# Interface mutations in a minibinder against a tyrosine recombinase domain

The target is a Tyr recombinase domain-containing protein, possibly represented here by a single domain. The binder is an 85-residue helical miniprotein.

Target sequence: MFRYAIATGRAERDISVDLRGALAPIVTTHHAAITDPIAIGHLLRAIDGYCGQPVTHAALRLAPLVFLRPGELRHAEWSEINFDAAEWRIPGARMKMREAHIVPPPQQAVEVLRNLLPLTGVSRYVFPSLRSRQRPMSENTINAALRRLGYGQEEMTGHGFRAMASTCLNEQGWNSDLIELQLAHAERNKVRAAYNRSTRLQDRRKMMQAWADHLDTLRVGATIIPFRRTPM

Starting binder: SEDDLTPEELERAAQERARLLFEYLLSRPGSNGDSAPLFLAVPEFHREVEEEDDDEPSTPGERALFERVIFLLRRLIREREGPER

The target site includes a largely nonpolar surface (Cys51, Gly52, Pro54, Leu119, Leu130), the polar groups of Tyr50, Gln53, Thr56 and Arg148, and a basic loop bearing Arg131, Arg133 and Arg135. All structures and outcomes described here are computed, and none is measured. Each variant is compared with the template, the best design up to that point.

## 1. R17Q, L20F, L21W, L25F

R17Q, L20F, L21W and L25F together rank far worse than the starting template. Originally, binder Leu21 and Leu25 rest on target Pro54, and Arg17 hydrogen-bonds to the backbone of target Leu130. The aromatic replacements may crowd this face of helix 1, but the variant cannot be placed reliably, so its contacts are unknown.

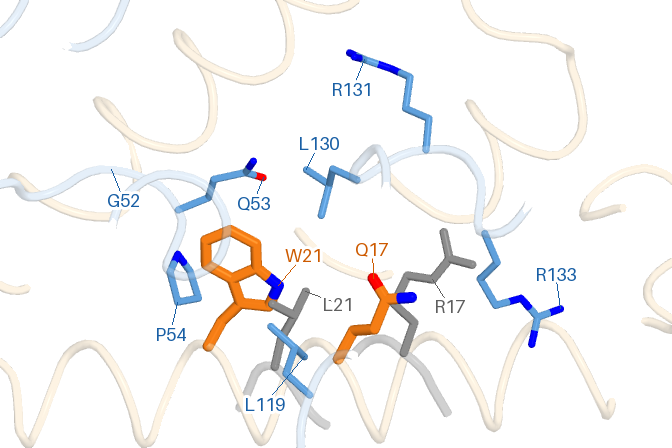
L21W and R17Q near target Pro54, Leu119 and Leu130, with old side chains gray, new ones orange and target residues blue. These views use one predicted model apiece and draw its polar contacts as dashes; the discussion ignores those that don't recur across predictions.

## 2. F45H, E48F, E51N, S58P

Predicted affinity decreases sharply with F45H, E48F, E51N and S58P. Binder Phe48 cannot reproduce the hydrogen bonds from Glu48 to target Tyr50, Gln53 and Thr56, and His45 loses the packing of Phe45. The salt bridges to target Arg148 disappear, binder Pro58 merely touches target Arg131 where serine formed a hydrogen bond, and the binder shifts.

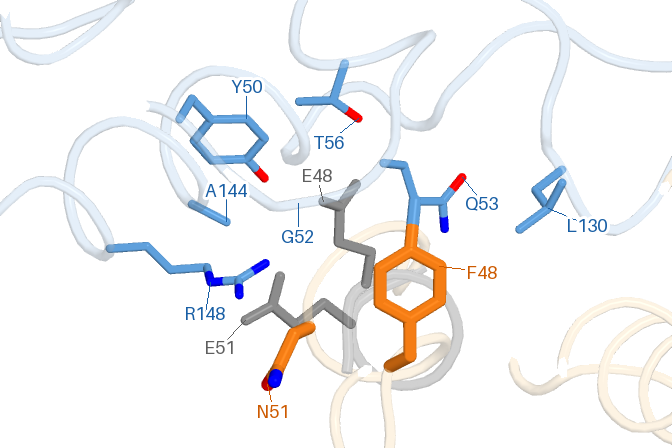
E48F and E51N with target Tyr50, Gln53, Thr56 and Arg148.

## 3. E16R, F45H

The E16R and F45H variant ranks much lower and has no dependable binding geometry. In the template, binder Glu16 makes no persistent contact, whereas Phe45 covers target Gly52, Gln53, Pro54 and Leu130. The smaller, more polar histidine is therefore the likelier cause.

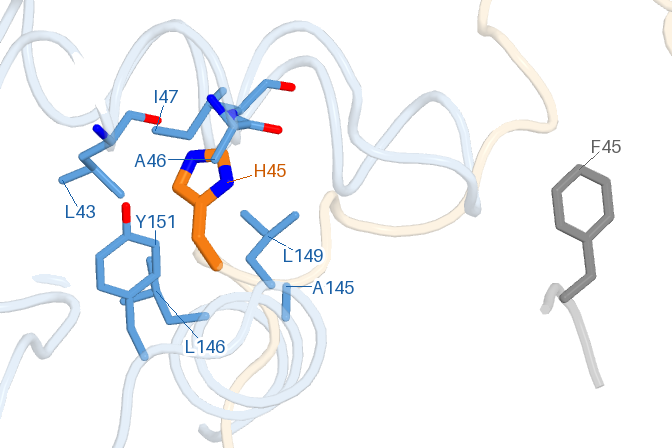
F45H in the variant overlaid on the template's pose, with target Leu43, Ile47 and Leu146.

## 4. E2N, E44Y

E2N with E44Y is predicted to destabilize the complex substantially. Binder Asn2 loses the hydrogen bond to target Ser132, while Tyr44 contacts target Cys51 but no longer Gly52. Binder Leu25 and Phe45 also leave target Pro54, suggesting that the disturbance spreads into the nonpolar interface.

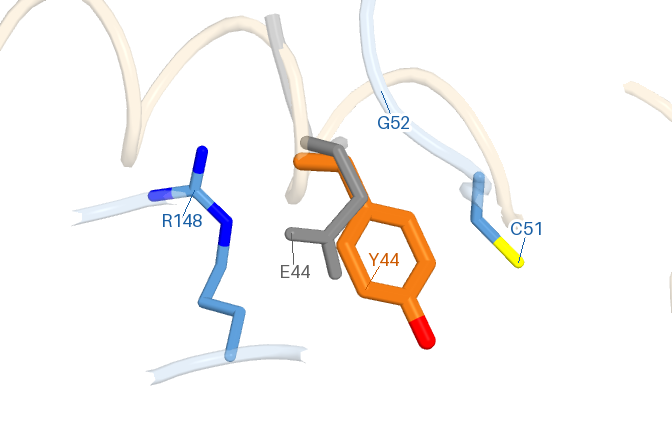
E44Y beside target Cys51, Gly52 and Arg148.

## 5. A41M, E52W, D54V, E62Y

Combining A41M, E52W, D54V and E62Y gives a variant far inferior by the score. Binder Glu52 and Glu62 form salt bridges with target Arg131 and Arg135, respectively. Their aromatic replacements lie against target Leu130 in a shifted pose, and binder Met41 reaches target Cys51. The added packing apparently cannot replace charge pairing with the basic loop.

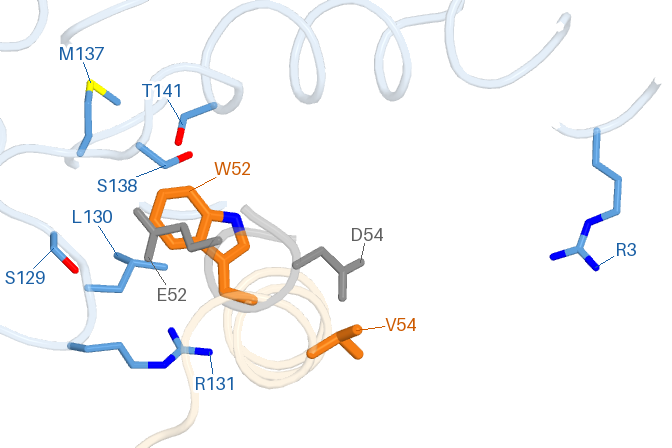
E52W and D54V with target Leu130, Arg131, Ser138 and Thr141.

## 6. P43L, E48Q, E62Q, E67R

With P43L, E48Q, E62Q and E67R, the design ranks far lower, and no trustworthy complex emerges. Binder Pro43 and Glu67 have no stable target partners, but Glu48 and Glu62 pair with target Arg148 and Arg135. Removing negative charge plausibly reduces attraction to this basic site.

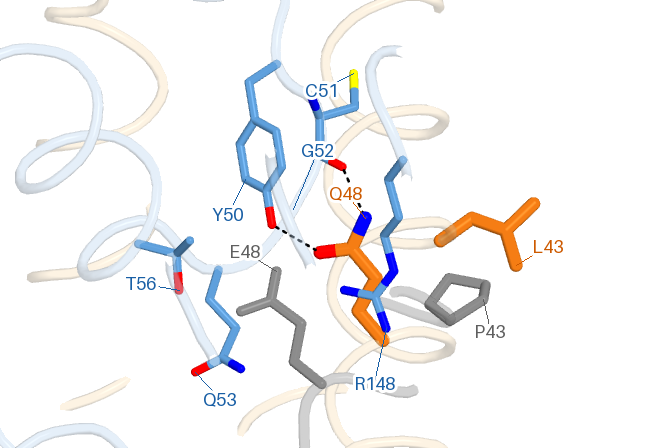
E48Q and P43L with target Tyr50, Gln53, Thr56 and Arg148.

## 7. A41M, D55E

Predicted affinity increases with A41M and D55E, and this variant becomes the template. Binder Met41 settles against target Cys51, which alanine only grazes. Binder Glu55 keeps the hydrogen bond to the backbone of target Glu139 and adds others to target Ser138 and the Asn140 backbone. Longer reach may help at both positions, despite the nearby negative charge of target Glu139, but neither mutation is tested alone.

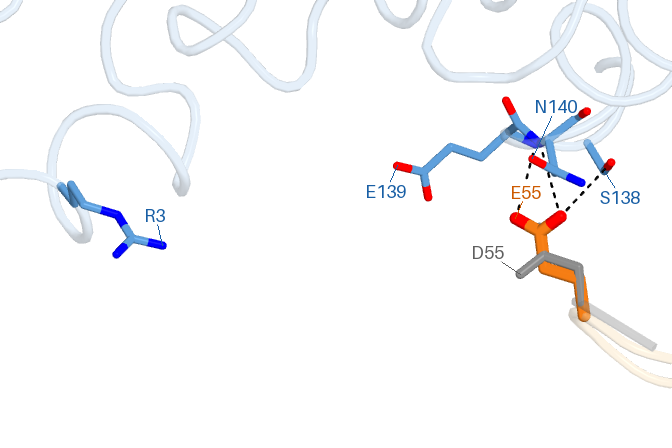
D55E beside target Ser138, Glu139 and Asn140.

## 8. R17Q, L38M, R47Q, E51D

R17Q, L38M, R47Q and E51D rank much worse than the new template. Binder Gln17 loses the backbone hydrogen bond to target Leu130, Gln47 only brushes target Arg148, and Met38 has no lasting contact. Binder Asp51 retains the salt bridge to target Arg148. Lost packing by binder Leu21 and Leu25 may contribute, but the contacts do not identify the responsible mutation.

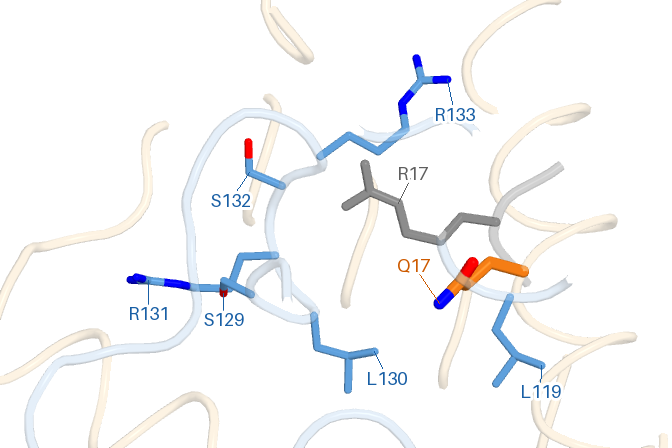
R17Q near target Leu119, Leu130 and Arg133.

## 9. R17Q, E44V, R47Q, D54R

R17Q, E44V, R47Q and D54R rank better and are carried forward. Binder Val44 fits against target Cys51, Gly52 and Arg148, which glutamate scarcely reaches in the template. Binder Gln17 rests on target Leu130, and Gln47 hydrogen-bonds to target Arg148, while binder Arg54 stays uninvolved. The glutamines plausibly relieve repulsion from target Arg133 and Arg148, yet both also occur in variant 8, so any benefit depends on context.

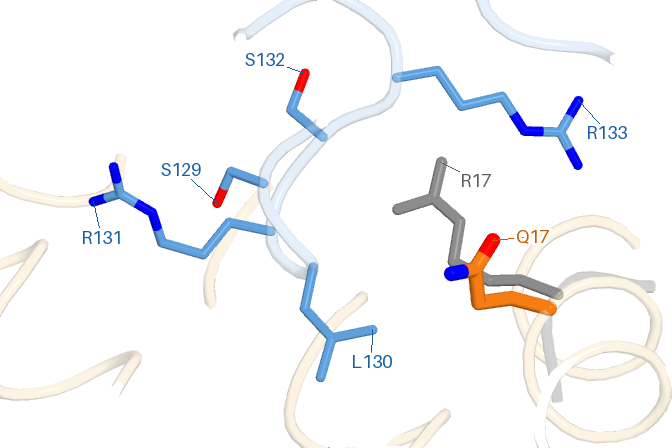
R17Q beside target Leu130, Arg131 and Arg133.

## 10. Q17R, G33R, E48P, E55D

A large decrease in predicted affinity follows Q17R, G33R, E48P and E55D. Binder Pro48 gives up the hydrogen bonds to target Tyr50, Gln53 and Thr56 and may distort helix 2. Binder Arg17 again places positive charge near target Arg133, and the shorter Asp55 loses the bonds to the target backbone at Glu139 and Asn140.

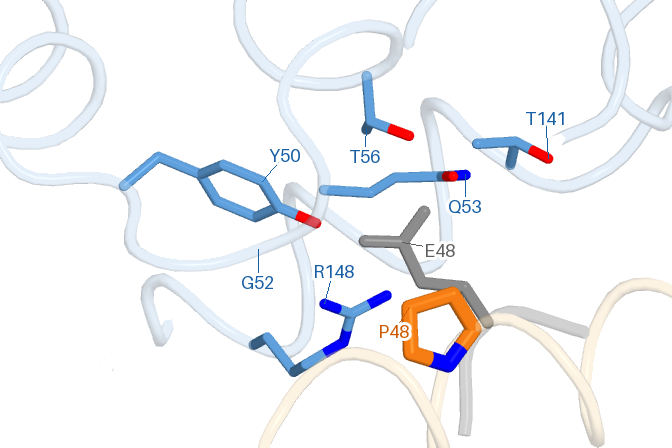
E48P with target Tyr50, Gln53, Thr56 and Arg148.

## 11. G30I, L38M

The G30I and L38M pair ranks far worse and leaves the binding mode uncertain. Neither binder position consistently touches the target in the template, so the contacts offer no explanation. An effect on the binder's own fold is possible, since loop glycines can adopt conformations unfavorable for isoleucine.

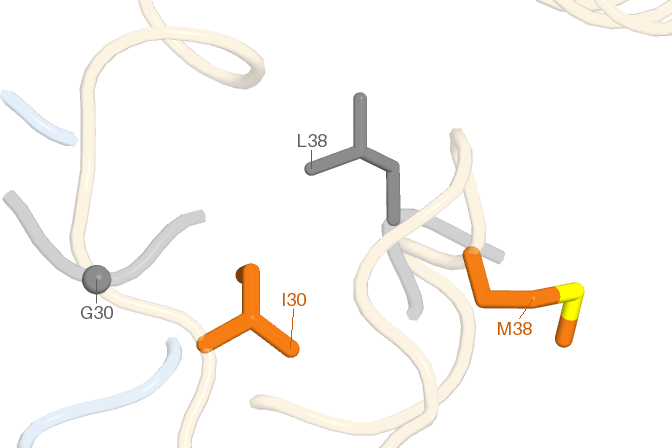
L38M and G30I in the variant overlaid on the template's pose, with no target residue near enough to draw.

## 12. E2Y, L21F, F45Y, E51W

E2Y, L21F, F45Y and E51W are predicted to destabilize the complex strongly. Binder Tyr45 keeps target Gln53 and Leu130 but loses Gly52 and Pro54. Binder Trp51 exchanges the salt bridge to target Arg148 for contact with Ala144, and binder Tyr2 drops the bond to target Ser132. New contact between binder Phe21 and target Leu130 seems insufficient to compensate.

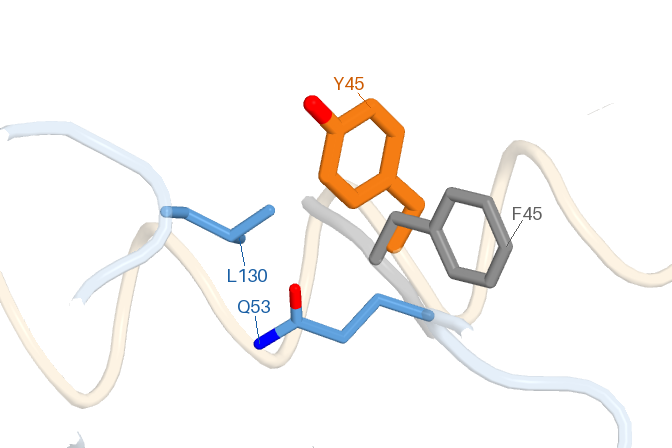
F45Y with target Gln53 and Leu130, the template binder overlaid on the variant's pose.

## 13. E16T, M41E, V44R, E56P

The variant carrying E16T, M41E, V44R and E56P is markedly inferior by the score. Binder Glu41 largely withdraws from target Cys51, although binder Arg44 hydrogen-bonds to that residue's backbone. Binder Pro56 loses the salt bridge to target Arg135 and the backbone hydrogen bonds with target Arg131 and Arg135. Proline lacks both a charge and an amide hydrogen, which may account for these losses.

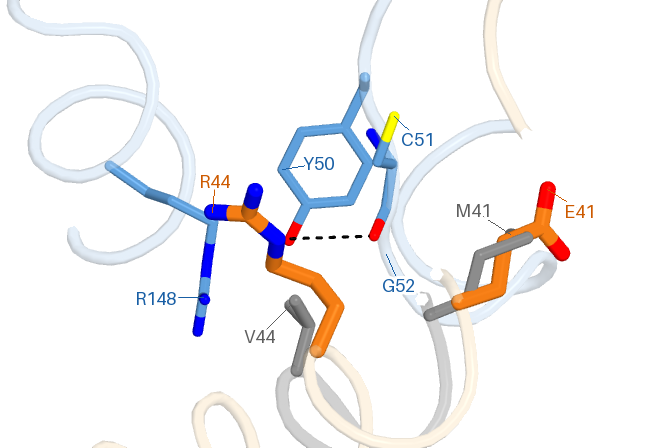
V44R and M41E near target Cys51, Gly52 and Arg148.

## 14. M41E, E48Q

M41E plus E48Q ranks far lower, with no reliable placement on the target. Binder Glu41 introduces charge where methionine meets target Cys51. Binder Gln48 replaces an acceptor oxygen with a donor group, possibly upsetting the bonds to target Tyr50, Gln53 and Thr56.

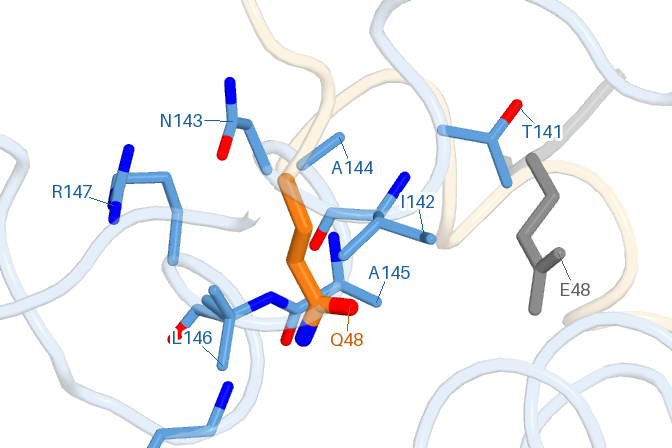
E48Q in the variant overlaid on the template's pose, with target Thr141, Ala144 and Arg147.

## 15. L25W, E55K, E56Q, S58V

Introducing L25W, E55K, E56Q and S58V greatly decreases predicted affinity. Binder Lys55 loses the backbone bonds to target Glu139 and Asn140, Gln56 hydrogen-bonds to target Arg135 without a salt bridge, and Val58 loses the hydrogen bond to target Arg131. Binder Trp25 still meets target Pro54. Poorer polar complementarity with the basic loop is a likely contributor.

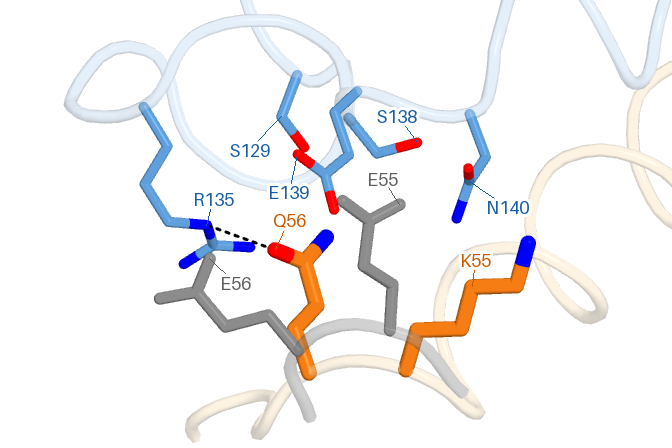
E56Q and E55K with target Arg135, Glu139 and Asn140.

## The best design and what the target favors

Variant 9 is the best overall and ranks far better than the start. It carries R17Q, A41M, E44V, R47Q, D54R and D55E.

Final binder: SEDDLTPEELERAAQEQARLLFEYLLSRPGSNGDSAPLFLMVPVFHQEVEEEDREEPSTPGERALFERVIFLLRRLIREREGPER

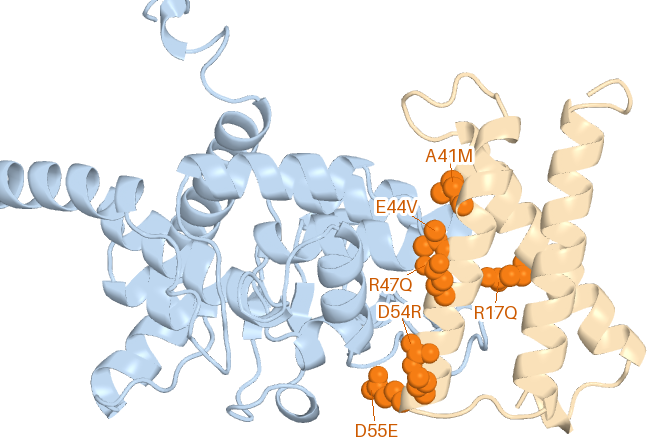
The final complex, with the target pale blue, the binder pale orange and side chains that differ from the start as orange spheres.

The predictions favor a closely fitted nonpolar patch bordered by acidic and polar groups, although every variant combines mutations and individual preferences remain inferences. Binder Leu21, Tyr24, Leu25, Phe45 and Phe66 together cover target Pro54, Leu119 and Leu130. Nonpolar binder Met41 and Val44 extend this patch to target Cys51.

Binder Glu48 supplies a carboxylate for target Tyr50, Gln53 and Thr56. Its hydrogen bonds probably matter more than its salt bridge, which the best design lacks. Binder Glu51, Glu52, Asp53, Glu56 and Glu62 provide negative charge for target Arg148, Arg131 and Arg135, while binder Glu2, Glu55 and Ser58 add hydrogen bonds. In this setting, neutral glutamine suits binder positions 17 and 47, which face target arginines.

The predictions disfavor neutralizing the binder's interface acids, enlarging its helix 1 leucines to aromatics, making Phe45 more polar, charging position 41, and substituting proline for hydrogen-bonding residues. Even binder positions away from the target cannot be assumed free to change.